# Designing a minibinder for RecX

A lone tryptophan sits in a loop at this binding site on RecX, a regulatory protein from Neisseriaceae. The site also includes the N-terminal tail and a helix that mixes hydrophobic residues with threonines and arginines. Facing it is a three-helix minibinder of 63 residues.

Target sequence: MKQKISLRTRAITILARQEISRAELARKLRSHADEADDLEALLDELEQRHWQSDARYAETYINSKSRMHGNLRLQQSLKQKGVDAELIADYLPNKDEQISNAVAVLQKKYRKPPADLKEKHKYMHFLAYRGFSMDIIHAAIEQAWADTPLPDEDEYWQ

Starting binder: MSMFEILETGNPDEMFDNEAEALDELYRAVIGEGDDSPAARLRARIVWPALDEAREEHARENA

Structure prediction before any mutation:
Amino acid sequence: MKQKISLRTRAITILARQEISRAELARKLRSHADEADDLEALLDELEQRHWQSDARYAETYINSKSRMHGNLRLQQSLKQKGVDAELIADYLPNKDEQISNAVAVLQKKYRKPPADLKEKHKYMHFLAYRGFSMDIIHAAIEQAWADTPLPDEDEYWQ
Amino acid sequence: MSMFEILETGNPDEMFDNEAEALDELYRAVIGEGDDSPAARLRARIVWPALDEAREEHARENA
């Protein structure tokens, strides 16, 4: 006799391939749930068994993305996935780590220090797009070429 | 279409007769990677108990 494959088996299949937030797992499963399914009870079971974990998801996401994205973007992305704000805060890089990451991203994109104010604003906008806050951006630009004497060119010539 | 895609989003009822059969194929797919990493160990720790439970349920239903 042929049996219907359960919502639980679909959930296990998803979890077997990825860390995923509770809210995202619920979203993926909802269209397959029928009247007999208790989605919240299933999600509670998977969390209680530690098969699903928002903490692991947030930690994995941040460890993977923090080298290329600032905290504003990391928080926005995880919040959209339904992760609790207090839990997100537990795994975010600290200020020094954020500055180091922003410097690395900046120097990977641009080979030279900004030649004038217009180019400096371009570099700042690039980091802002990646979700770095303004205090981090200012520190990163100041630090990125601090070990090299930089000519202070007068924009009047250009 | 991969086993993961069929079970996750596809129509597995057309491919498998019962839960135990579906989970057995999933377990074989997970083990077939030959990976001893912490992530692979986590995957085995999820799928194996689920398979074991499905086999027990199938046996009761057909006893």

All structures and binding effects here are computed rather than measured. Each step mutates the best design so far and is compared with it, and only improvements are carried forward.

Step 1. Is E19L with L26P favourable or unfavourable for binding? Result: Unfavourable, by prediction. In the binder's second helix, E19 hydrogen-bonds to target S6 and T9, while L26 rests against target T13. The variant has no reliable pose, but leucine cannot make those bonds and proline tends to break helices, so either mutation could be responsible.

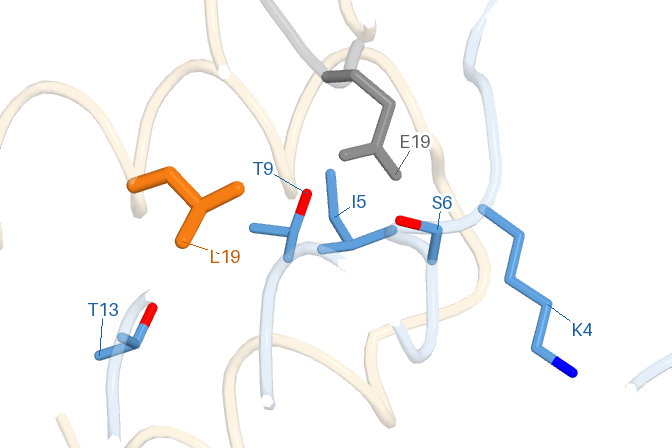
E19L overlaid on the earlier pose, with the old side chain gray, the new one orange, and target residues including S6 and T9 blue. The close-ups each come from a single predicted structure, whose polar contacts are dashed; the text counts only contacts that most of the models share.

Step 2. What verdict does F4L get? Result: Unfavourable; predicted binding goes down. F4, in the binder's first helix, lies against target T13 and R17. The smaller leucine may cover that patch less well, though its placement is uncertain.

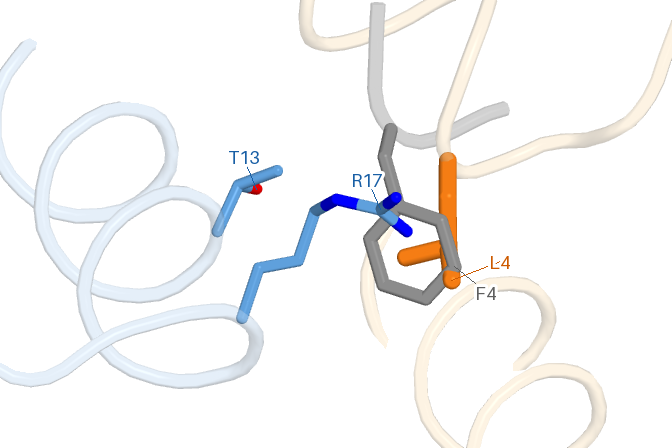
F4L beside target T13 and R17.

Step 3. Would one expect E19V to bind less well than the best design so far? Result: Yes, weaker binding is anticipated. No dependable pose emerges, but valine lacks the carboxylate that bonds to target S6 and T9, suggesting that this position needs a hydrogen-bond acceptor.

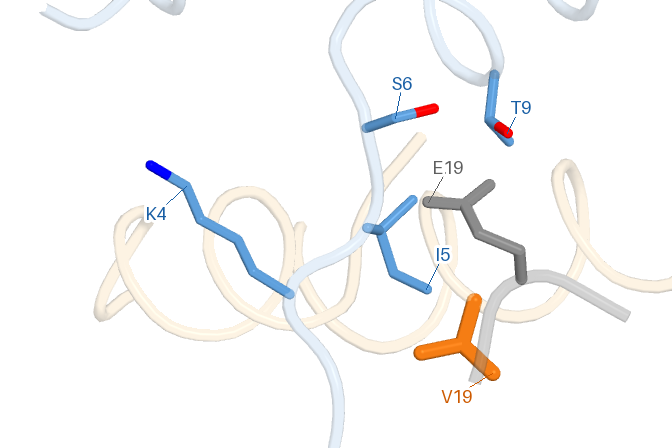
E19V overlaid on the earlier pose, near target I5, S6 and T9.

Step 4. With E19D, would the binder hold the target more firmly? Result: Yes, a firmer hold is predicted, and E19D is kept. Aspartate gives up contact with target I5 but retains the hydrogen bonds to S6, its backbone and T9. Binder L23 and L26 now reach target I12, and L26 also meets A16. The shorter acid may let the helices settle closer together.

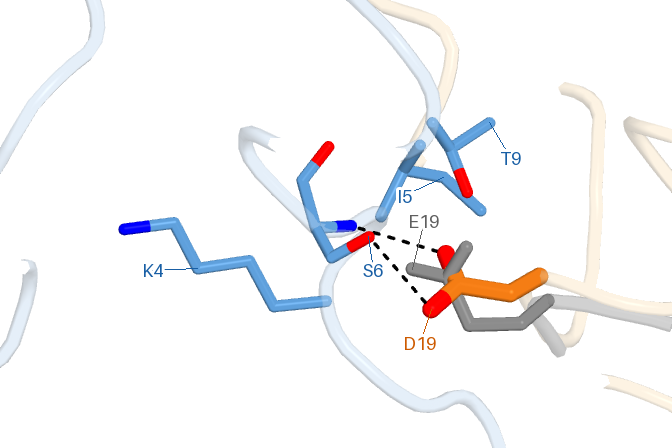
E19D with target I5, S6 and T9.

Step 5. How would binding shift with F4L and D19P together? Result: It would likely weaken sharply. Beforehand, binder F4 touches target R17 and D19 bonds to target S6 and T9; afterwards, the binder cannot be placed reliably. Proline's inability to make those bonds is a plausible cause, although this step does not separate the mutations.

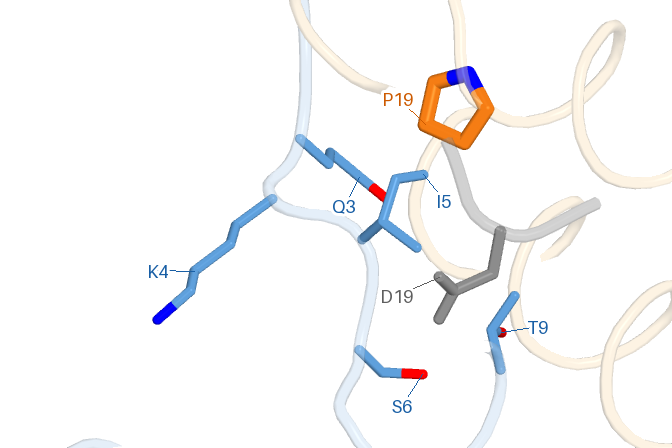
D19P overlaid on the earlier pose, near target S6 and T9.

Step 6. Does L42D bring stronger binding? Result: No; predicted binding is about the same, so L42 stays. This leucine in the binder's third helix leans on target R56, whereas aspartate finds no lasting partner despite its complementary charge. Binder D19 also loses its packing against target S6. Neither contact seems to count for much.

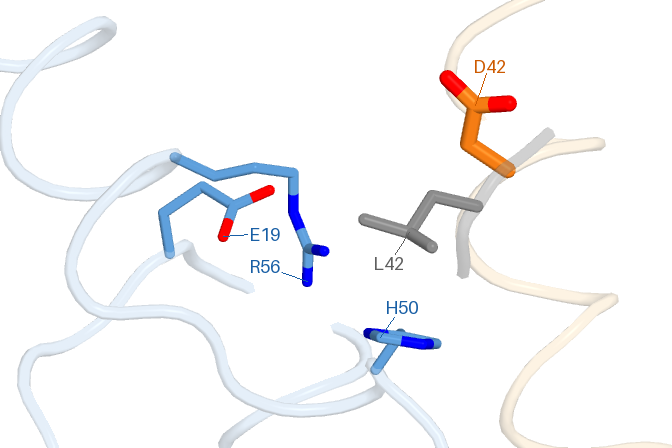
L42D with target E19, H50 and R56.

Step 7. Are D19H and R43E together favourable or unfavourable? Result: Strongly unfavourable, by prediction. Binder R43 lies along target A16 and R17 and hydrogen-bonds to the A16 backbone. Glutamate cannot donate that bond and might repel R17, while histidine may fit poorly where D19 meets target S6 and T9. With no trustworthy pose, both explanations remain tentative.

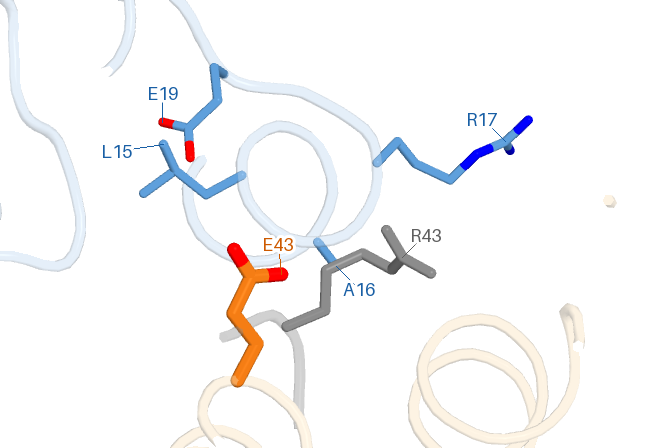
R43E overlaid on the earlier pose, near target A16 and R17.

Step 8. What is the verdict on L42K? Result: Neutral; predicted binding is flat, and L42 remains. Lysine replaces leucine's contact with target R56 with a positive charge close to that arginine. Since either charge is tolerated, binder position 42 probably contributes little.

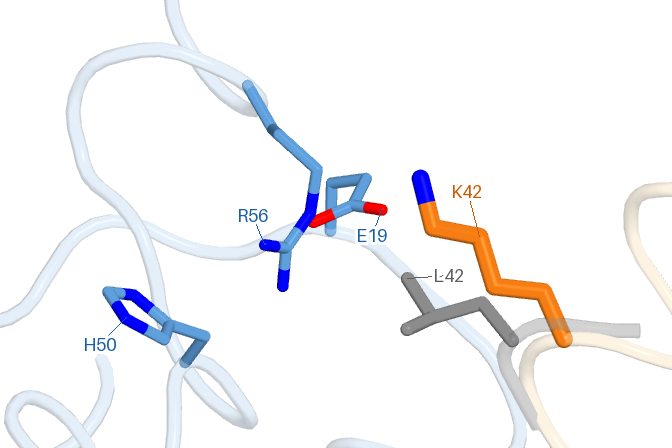
L42K with target E19, H50 and R56.

Step 9. Would one anticipate weaker binding from P12L with E25A? Result: No, better binding is expected, and both are kept. In the binder's loop, P12 touches target I5 and R10, while L12 here touches only I5. Binder D13 gains a salt bridge to target R10, and D19 packs against target T9. Position 25 has no steady target contact before or after. Leucine may let the loop adjust, and alanine may stabilize the second helix, but neither can be credited alone.

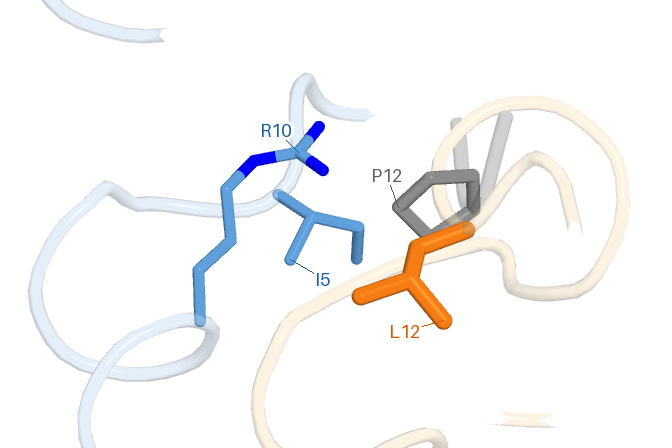
P12L beside target I5 and R10.

Step 10. Would L23Q with A50W give a firmer grip? Result: No, the modelled grip is far weaker. Binder L23 sits against target T9 and I12, and A50 against target I12 and W51. The new arrangement is uncertain, but glutamine may be too polar for this patch, tryptophan too bulky, or both.

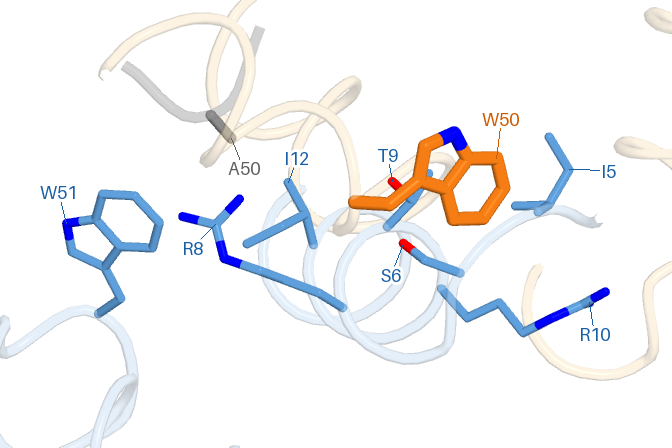
A50W overlaid on the earlier pose, near target R8, I12 and W51.

Step 11. How would binding shift if the current binder took on F4L? Result: It would probably strengthen, and F4L is kept. Leucine preserves the contact with target R17. Binder E5 gains packing and a salt bridge with R17, and E8 meets target I14, while binder D13 and E14 lose contacts with target K4 and K2, respectively. The contrast with step 2 suggests that context matters: F4 no longer touches target T13 going into this step, so its ring may be easier to spare.

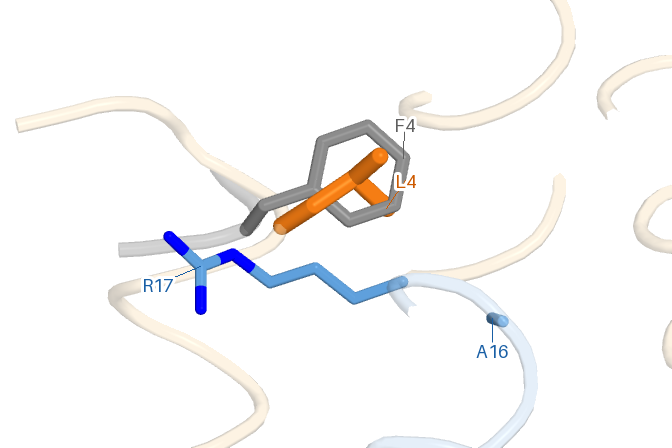
F4L beside target A16 and R17.

Step 12. Does L26K with E53D produce stronger binding? Result: No, predicted binding weakens greatly. Binder L26 covers target I12, T13 and A16, and E53 forms salt bridges with target R8 and R49. The variant yields no convincing pose. Lysine would put charge on a largely hydrophobic patch, and aspartate may be too short to span the arginines.

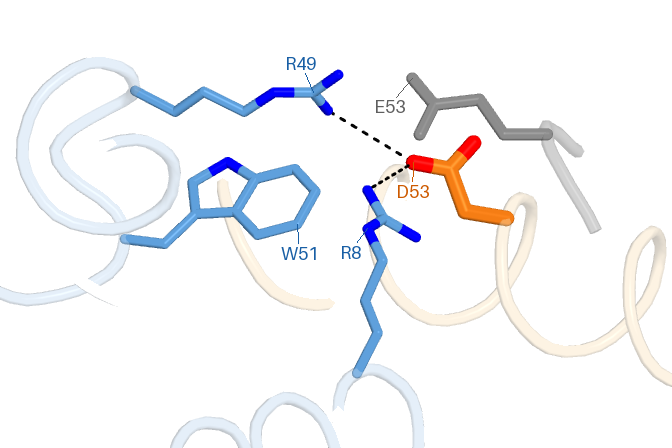
E53D with target R8, R49 and W51.

Step 13. Is F16M favourable or unfavourable? Result: Strongly unfavourable in the prediction. Binder F16 only grazes target K2 and I5, and the methionine variant's pose is unresolved, so the contacts do not explain the drop. Perhaps the ring supports the shape of the binder's loop.

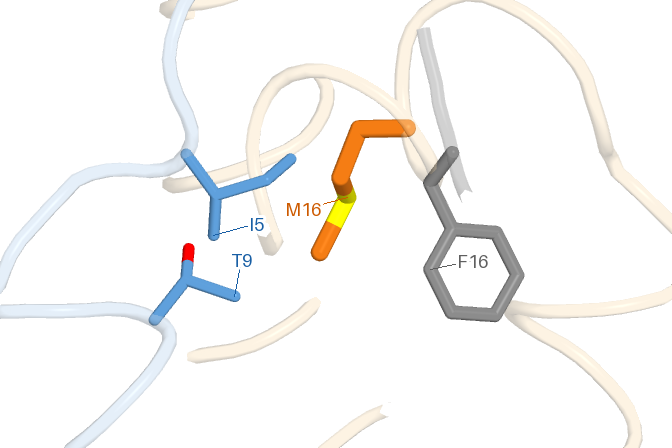
F16M overlaid on the earlier pose, near target I5 and T9.

Step 14. What verdict would you give P49T? Result: Favourable; computed binding goes up, and P49T is kept. Both side chains rest against target W51. Binder E5 loses its salt bridge to target R17 and D19 its packing against target T9, so the contacts offer no clear reason. Removing a proline may steady the third helix.

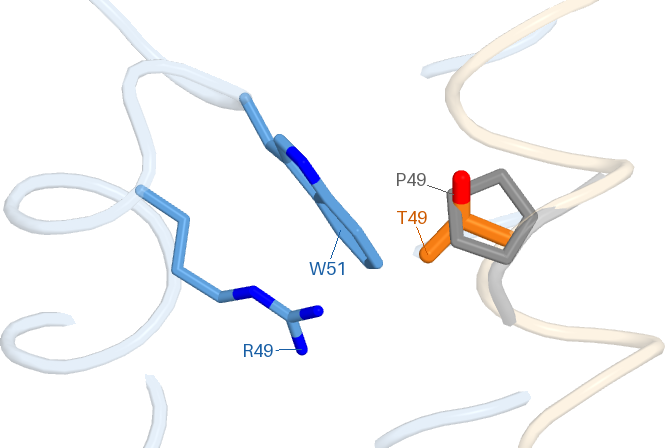
P49T beside target R49 and W51.

Step 15. Should we expect E5D with A50V to bind less well? Result: Yes, weaker binding is expected. Binder D5 trades packing against target R17 for a salt bridge, and V50 keeps alanine's contacts with target I12 and W51. However, binder E8 loses its salt bridge to target K28, and L12 and L42 come away from target R10 and R56, respectively. Valine's bulk may nudge the binder aside, though E5D could also contribute.

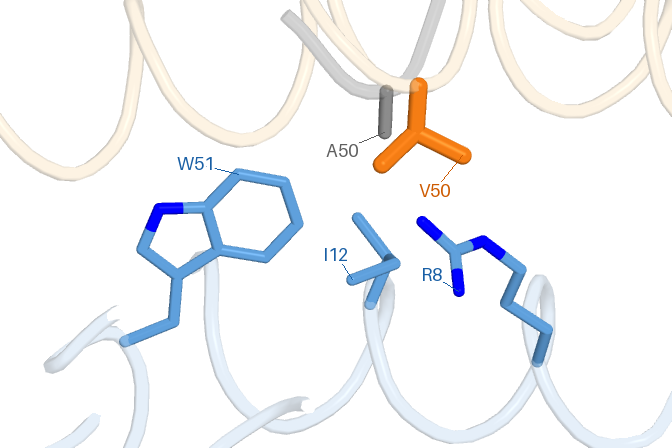
A50V with target R8, I12 and W51.

Step 16. With D13W, would the binder hold on more firmly? Result: No, it is predicted to hold less firmly. Binder D13 makes a backbone hydrogen bond with target K2 and also bonds to the backbone of I5. Tryptophan simply lies against target K4 and I5. Binder E8 also loses target I14 and K28, and L12 loses target R10. The larger surface apparently cannot replace the loop's hydrogen bonds.

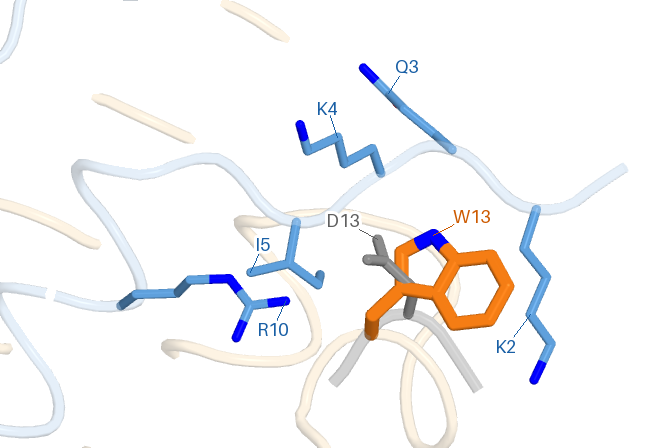
D13W with target K2, K4, I5 and R10.

The best design overall comes from step 14. It carries F4L, P12L, E19D, E25A and P49T, has a confidently modelled interface, and is predicted to bind far better than the start.

Final binder: MSMLEILETGNLDEMFDNDAEALDALYRAVIGEGDDSPAARLRARIVWTALDEAREEHARENA

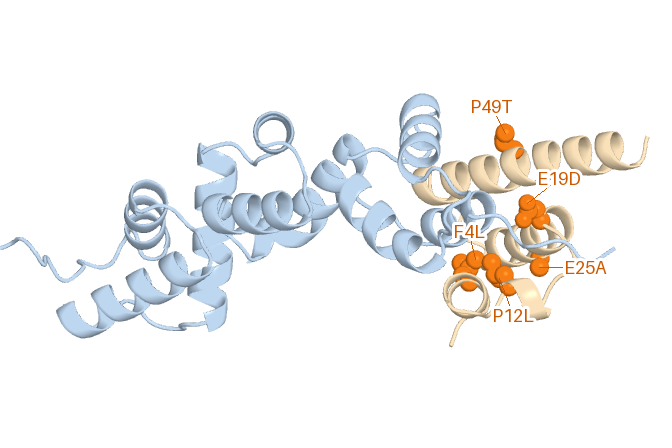
The final complex, with the target pale blue, the binder pale orange, and side chains that differ from the start as orange spheres.

So what does RecX want from a binder? Where its tail meets its helix, the predictions favour hydrogen bonds from short acids: binder D19 to target S6 and T9, and binder D13 to the target's I5 backbone. Around target I12 and W51, they favour hydrophobic packing from binder L23, L26 and a small A50, with threonine preferred to proline at 49. Binder R43 bonds to target A16, and E53 bridges target R8 and R49. The evidence for positions 23, 26, 43, 50 and 53 comes only from paired mutations, as does that for L12 and A25.

The predictions also favour keeping binder F16, while leucine at 4 helps only in the later context and position 42 tolerates either charge. They argue against hydrophobic replacements at 13 and 19 and, more tentatively, against prolines in the second helix, polar residues at 23 and 26, extra bulk at 50, reversed charge at 43 and a shorter acid at 53.